# Side-chain swaps in a nanobody designed against a nucleotidyl transferase domain protein

The target is a polymerase nucleotidyl transferase domain-containing protein from Gammaproteobacteria, possibly a single domain of it. Its site consists mostly of loops, bordered by helix and strand residues, and mixes charged and hydrophobic side chains. All structures and binding outcomes here are computed rather than measured, and may be mistaken.

Target sequence: MKISDNGLPVVGATARTLGIRSDIDILVISGKVKPNTGGMSVSPPPPYNLPTHRRPAAFGGTGKDPIWKINVVCLSAFQLQYRPDPLQPNKHGFIEPITEMPFEQYQQAIAATLHEWALTGHQK

Starting nanobody (VHH) sequence: QVQLQESGGGLVQAGGSLRLSCTTSGLTSRIFLLSWFRQAPGEEREFVGAINVGNGITDYADSVKGRFTISRDNAKNTFYLQMNSLKTEDTAVYYCAALAYGPDDYFDPKRYWGQGTQVTVSS

Structure prediction before any mutation:
Amino acid sequence: MKISDNGLPVVGATARTLGIRSDIDILVISGKVKPNTGGMSVSPPPPYNLPTHRRPAAFGGTGKDPIWKINVVCLSAFQLQYRPDPLQPNKHGFIEPITEMPFEQYQQAIAATLHEWALTGHQK
Amino acid sequence: QVQLQESGGGLVQAGGSLRLSCTTSGLTSRIFLLSWFRQAPGEEREFVGAINVGNGITDYADSVKGRFTISRDNAKNTFYLQMNSLKTEDTAVYYCAALAYGPDDYFDPKRYWGQGTQVTVSS
């Protein structure tokens, strides 16, 4: 994710920002989202589990953005949960809604995690 | 990179049953969600149901719950919509759809659609 001028992730609805894309990252039905239908993609540690374009050169990648981490224990306070990807549980998972909710509520819940993210300590 | 093809549509009398098939091809190992939608003339596309590929959990629209069932045959890269107790309001073009990861990017999923199959329920 991009870093802002104040040292926080950039909030947005793109692949490089803290946010979620309607009907790309998660299935949206009548303006609502549910568990088990997608979510915001994340990887479990180590940082090398991220796709090559999402890692800076310091982690063997081609990306320009730093690596951010979050402790998933905090997610329930935001009506969110972490779900490991059953197809690739060691490399991929989802931050998803804990229950059915409006898409805008889910998007705002992701944005509300802004201050829970920390840099990994590598800049490249 | 994922292709979907529906089959099994047709004409059926109210109260009858029909099974739709959706055959997937291409990078099918990248599919994480399979779903059915339908669209009647002059109406918006409506969600029917979905199955999570990794854990098998299903979900259905209230209008079809208890009448429609989604299942998969992993060996044939095919998933099904079993439609029972059909009503005239079930008349629509039925589409299968997939959410799948890109080839090298688990973080950039794509949505793929089939061409649709017509289901007509007569009274």

Numbering is sequential along each chain, not by an antibody scheme. Every swap is in the binder, and each candidate is built on and compared with the current lead, initially the starting design.

## 1. p.Asn52Thr + p.Asp105His

The predicted interaction with the target suffers. In the lead, CDR2 Asn52 hydrogen-bonds to the backbone of target Asn36, while CDR3 Asp105 rests against target His53 and forms a salt bridge with Arg54. The candidate has no reliable bound structure. Threonine has less reach and histidine lacks the negative charge, so either could be responsible.

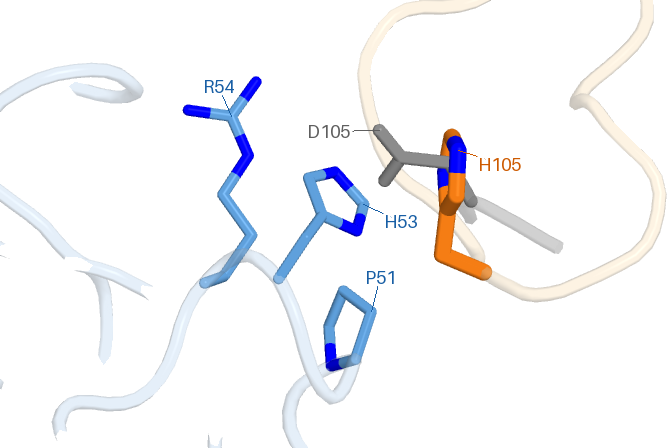
The p.Asp105His swap near target Pro51, His53 and Arg54, with the old side chain gray, the new one orange and the target's residues blue. Dashes in these pictures mark polar contacts in a single prediction; the discussion ignores those that don't recur across predictions.

## 2. p.Arg111Tyr

This swap is a predicted loser for binding. CDR3 Arg111 pairs with target Asp23, and with tyrosine the complex cannot be modelled with confidence. A neutral ring probably cannot replace that charge attraction, so the starting design stays.

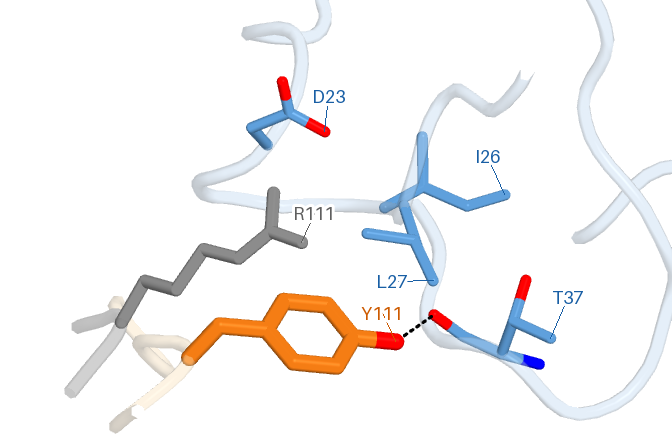
The p.Arg111Tyr swap beside target Asp23, Ile26, Leu27 and Thr37.

## 3. p.Phe107Gly

On this prediction, binding would be weaker. CDR3 Phe107 lies against target Ser41, Val42, Leu50, Pro51 and His92, and its backbone hydrogen-bonds to Arg21. Glycine removes the ring, and no dependable binding mode emerges. In this sequence, the loop seems to rely on that packing.

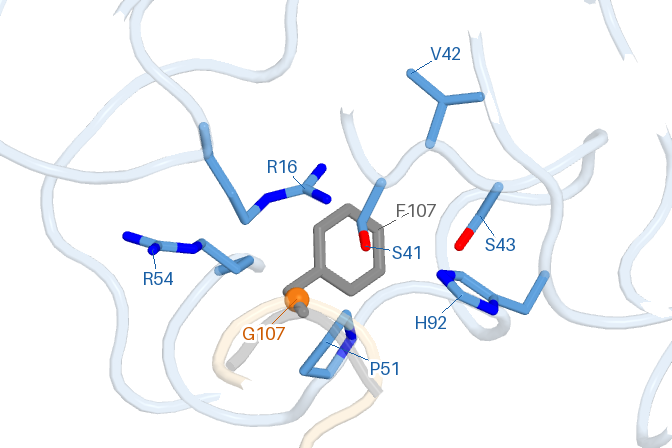
The p.Phe107Gly swap among target Ser41, Val42, Pro51, Arg54 and His92.

## 4. p.Asn55Asp

In terms of predicted binding, this is an improvement over the current lead. CDR2 Asp55 keeps the hydrogen bond to target Asn36 and adds contact with Pro86. Its carboxylate may be the better acceptor for the target's amide.

Elsewhere, binder Asn52 gains a hydrogen bond to target Asn36, binder Tyr106 gains one to the backbone of target Asn49, and binder Leu99 meets target Ile24. Binder Phe107 loses its backbone bond to target Arg21. Asp55 is carried forward.

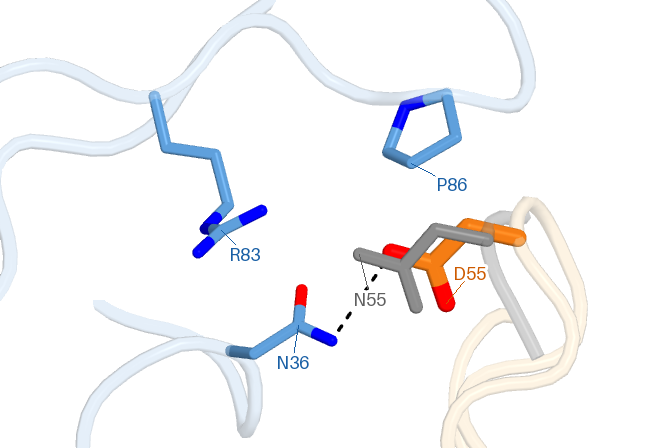
The p.Asn55Asp swap near target Asn36, Arg83 and Pro86.

## 5. p.Leu99Asn + p.Phe107Gly

As a result of these swaps, predicted affinity decreases sharply. CDR3 Leu99 touches target Ile24, and Phe107 covers the target patch around Val42, Leu50 and Pro51. The candidate cannot be placed reliably. Removing both hydrophobic side chains may leave too little to hold the loop, though their shares are not separable.

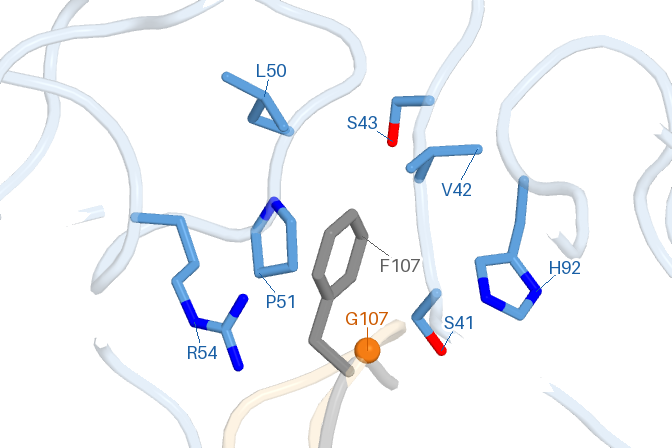
The p.Phe107Gly swap beside target Ser41, Val42, Leu50, Pro51 and His92.

## 6. p.Tyr106Phe + p.Pro109Lys

This CDR3 pair produces tighter modelled binding than the current lead. Without its hydroxyl, residue 106 loses the bond to target Asn49 and shifts from Pro51 toward Gln88, still touching His92. Lys109 keeps proline's contact with target Ile24 and adds a salt bridge to Asp25, plus hydrogen bonds to Ser41 and the Gly39 backbone. Binder Asp108 loses its salt bridge with target Arg21.

Lysine's long stem and charged tip appear well matched to this spot, but neither swap is tested alone. Both enter the lead.

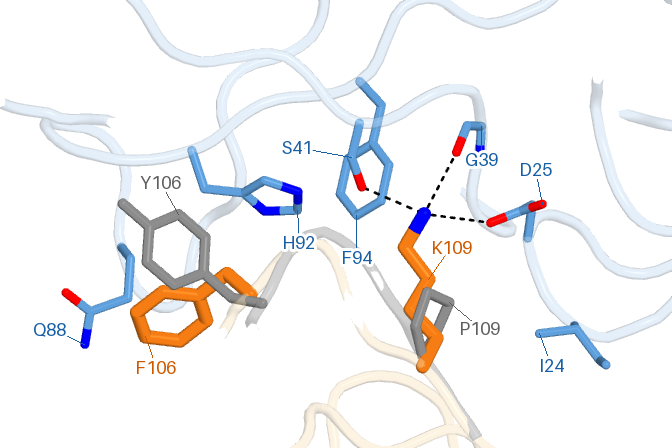
The p.Tyr106Phe + p.Pro109Lys swaps among target Ile24, Asp25, Gly39, Ser41, Gln88 and His92.

## 7. p.Gly54Val + p.Asp104His

The predicted interaction suffers badly. CDR2 Gly54 only grazes target Pro86 and Leu87, and CDR3 Asp104 only grazes target Pro51 and His53, yet the candidate has no trustworthy bound structure. Such light contacts do not explain the result; crowding or altered loop shape is possible.

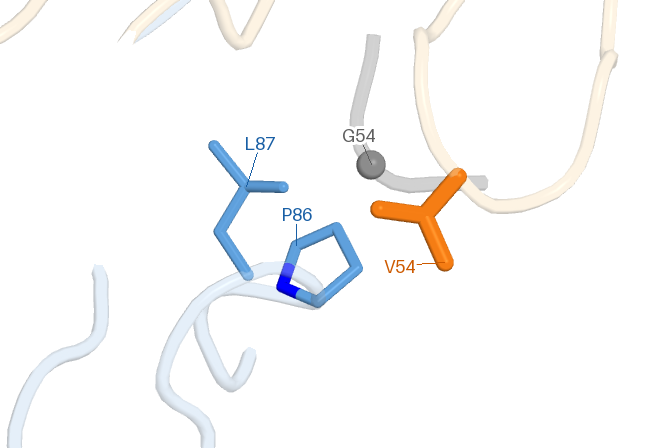
The p.Gly54Val swap next to target Pro86 and Leu87.

## 8. p.Phe32Tyr

This swap counts as a predicted loser for binding. CDR1 Phe32 sits against target Phe94, whereas tyrosine merely brushes Ile24, Leu87 and Phe94. Binder Leu33 also leaves target Thr37, and binder Asn52 loses packing and a hydrogen bond with target Asn36. The added hydroxyl probably fits poorly in these hydrophobic surroundings.

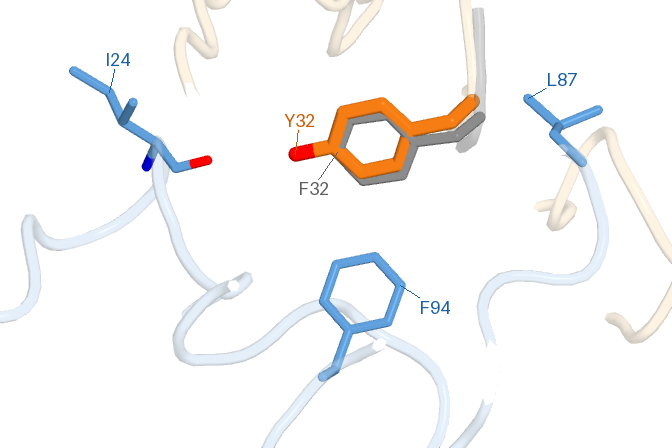
The p.Phe32Tyr swap near target Ile24, Leu87 and Phe94.

## 9. p.Asp105Tyr

On this prediction, binding would be much weaker. Binder Asp105 touches target Pro51, hydrogen-bonds to His53 and pairs with Arg54. Tyrosine yields no credible complex. Together with the histidine in candidate 1, this suggests that the position suits a small acid better than a ring.

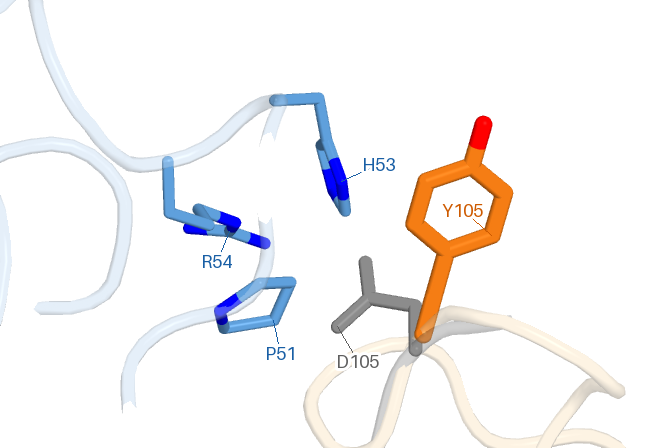
The p.Asp105Tyr swap facing target Pro51, His53 and Arg54.

## 10. p.Leu99Tyr + p.Lys109Gln

For predicted binding, this pair is a step backward. Binder residue 99 trades contact with target Ile24 for contact with Leu27 and a hydrogen bond to Asp23. Binder Gln109 still bonds to target Ser41 and gains a backbone bond to Arg21, but loses Ile24, Gly39 and the Asp25 salt bridge. The missing charge is a plausible cause, although Tyr99 may contribute.

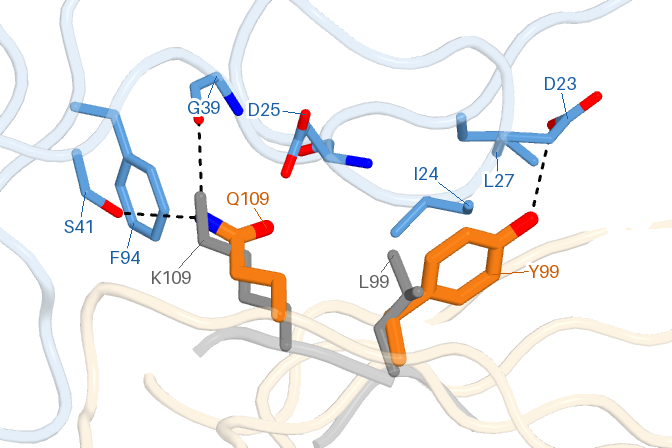
The p.Leu99Tyr + p.Lys109Gln swaps around target Asp23, Ile24, Asp25, Leu27 and Ser41.

## 11. p.Phe107Leu

With this swap, predicted affinity decreases. Binder Leu107 still touches target Ser41 and Arg54 but gives up Val42, Leu50, Pro51 and His92. Binder Phe32 and Leu33 lose their packing on target Phe94 and Thr37, respectively, and binder Asn52 loses a bond to target Asn36. The branched side chain may fit awkwardly and shift the other loops.

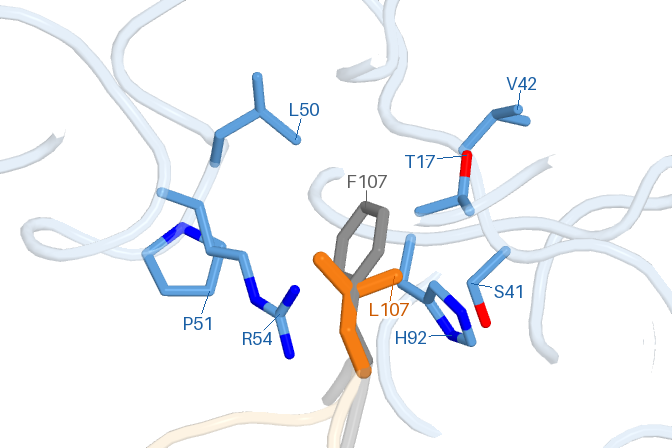
The p.Phe107Leu swap among target Ser41, Val42, Leu50, Pro51, Arg54 and His92.

## 12. p.Phe107Gly

Compared with the current lead, this swap produces tighter predicted binding. The ring's packing disappears and binder Tyr101 loses its hydrogen bond to target His92, but the backbone of residue 107 regains its bond to target Arg21.

The same swap fares worse in candidates 3 and 5, which both lack Phe106 and Lys109. Perhaps Lys109 now anchors the loop, letting glycine's flexibility pay off where leucine offers neither that freedom nor the ring's packing. Gly107 is kept.

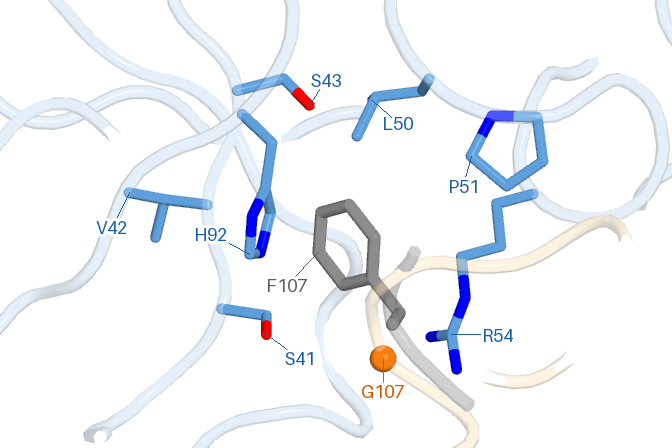
The p.Phe107Gly swap near target Ser41, Val42, Leu50, Pro51 and His92.

## 13. p.Gly102Arg

The predicted interaction benefits. Neither glycine nor arginine at this CDR3 position makes lasting contact with the target, so direct contacts do not explain the gain. Elsewhere, binder Arg30, Leu99 and Tyr101 gain packing with target Leu87, Ile26 and Asp85, respectively, while binder Asp105 loses packing with target Arg54. An effect on loop shape is possible. Arg102 joins the lead.

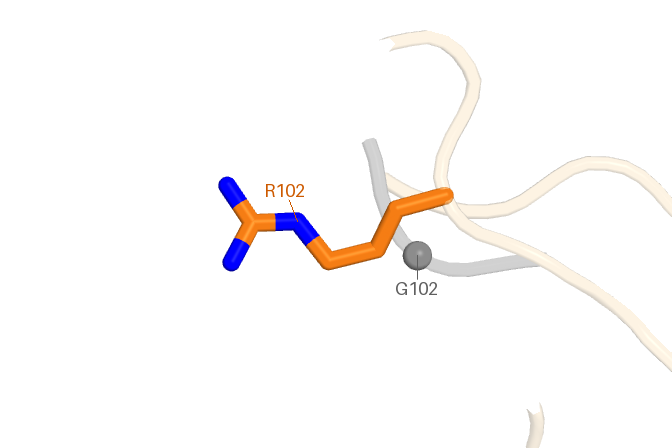
The p.Gly102Arg swap, with no target residue close enough to be drawn.

## 14. p.Phe32Tyr + p.Arg111Tyr

This pair is a heavy loser for predicted binding. Binder Phe32 contacts target Gly38 and Phe94, and binder Arg111 pairs with target Asp23. With both replaced, the binder finds no convincing placement. Each swap is unfavorable alone in earlier leads, so both probably contribute.

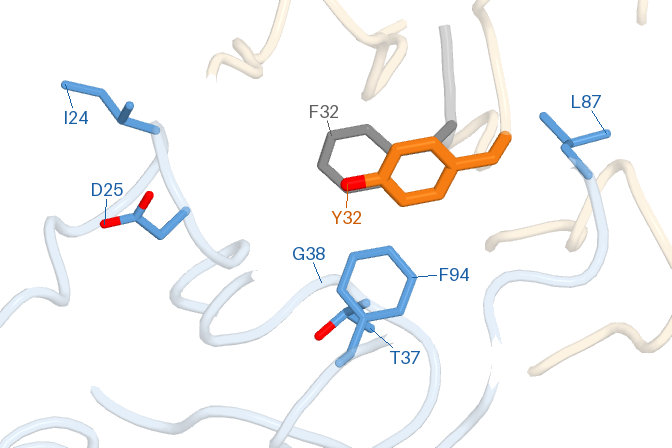
The p.Phe32Tyr swap near target Ile24, Gly38, Leu87 and Phe94.

## 15. p.Leu99Asn + p.Arg111Tyr

On this prediction, binding would be weaker. Binder Asn99 exchanges leucine's packing on target Ile24, Ile26 and Leu27 for hydrogen bonds to the Asp23 and Ile24 backbone. Binder Tyr111 lies against target Asp23, Ile24 and Leu27, without the salt bridge.

Binder Phe106 moves from target Gln88 to Ser41 and Pro51, and binder Tyr101 picks up that glutamine. Binder Phe47 leaves target Leu27, and binder Asp55 loses its bond to target Asn36. The new contacts apparently do not repay these losses.

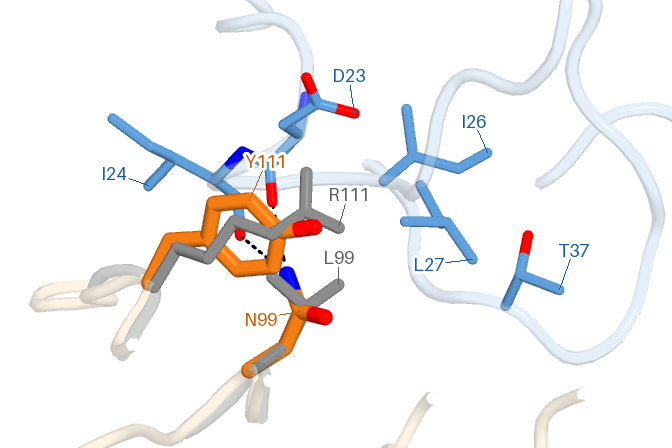
The p.Leu99Asn + p.Arg111Tyr swaps beside target Asp23, Ile24, Ile26 and Leu27.

## 16. p.Arg111Tyr

In terms of predicted binding, this is a large step backward. Binder Arg111 both touches and ion-pairs with target Asp23, and tyrosine again leaves the bound structure uncertain. Every candidate carrying Tyr111 falls behind its lead, which suggests that the positive charge matters.

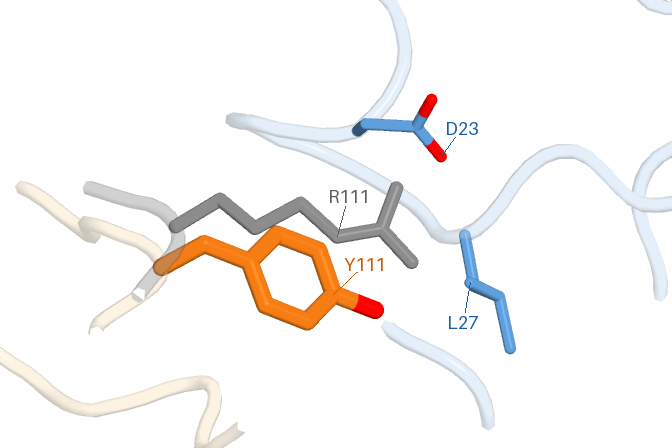
The p.Arg111Tyr swap next to target Asp23 and Leu27.

## The final design and what the target favors

The best design is candidate 13, carrying p.Asn55Asp + p.Gly102Arg + p.Tyr106Phe + p.Phe107Gly + p.Pro109Lys. Its interface is modelled with confidence, and its predicted binding is far better than the starting design's.

Final sequence: QVQLQESGGGLVQAGGSLRLSCTTSGLTSRIFLLSWFRQAPGEEREFVGAINVGDGITDYADSVKGRFTISRDNAKNTFYLQMNSLKTEDTAVYYCAALAYRPDDFGDKKRYWGQGTQVTVSS

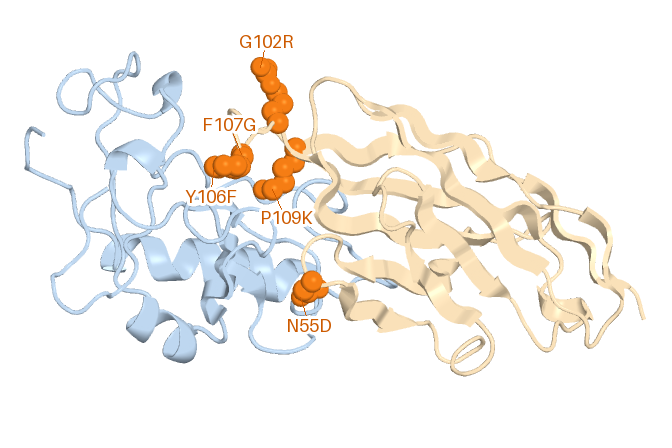
The whole final complex, with the target pale blue, the binder pale orange and the side chains that differ from the start as orange spheres.

The predictions favor complementary charges in CDR3: binder Arg111 at target Asp23, and binder Asp105 at target His53 and Arg54. Binder Lys109 at target Asp25 fits this pattern, although it is only tested alongside other swaps. In CDR2, they favor binder Asp55 and retain Asn52, both bonding to target Asn36.

Hydrophobic target surfaces appear to prefer nonpolar partners: binder Phe32 at target Phe94, and probably binder Leu99 along target Ile24, Ile26 and Leu27. Binder Leu33 and Phe47 also cover target Leu27, while binder Asp59 and Tyr101 engage target Lys34 and Asp85, respectively, but these positions are never varied.

Binder Arg102 is favored without any steady target contact, and Gly107 only in a loop already carrying Phe106 and Lys109. The predictions argue against tyrosine at binder positions 32, 105 and 111, leucine at 107, and the combination of Val54 with His104.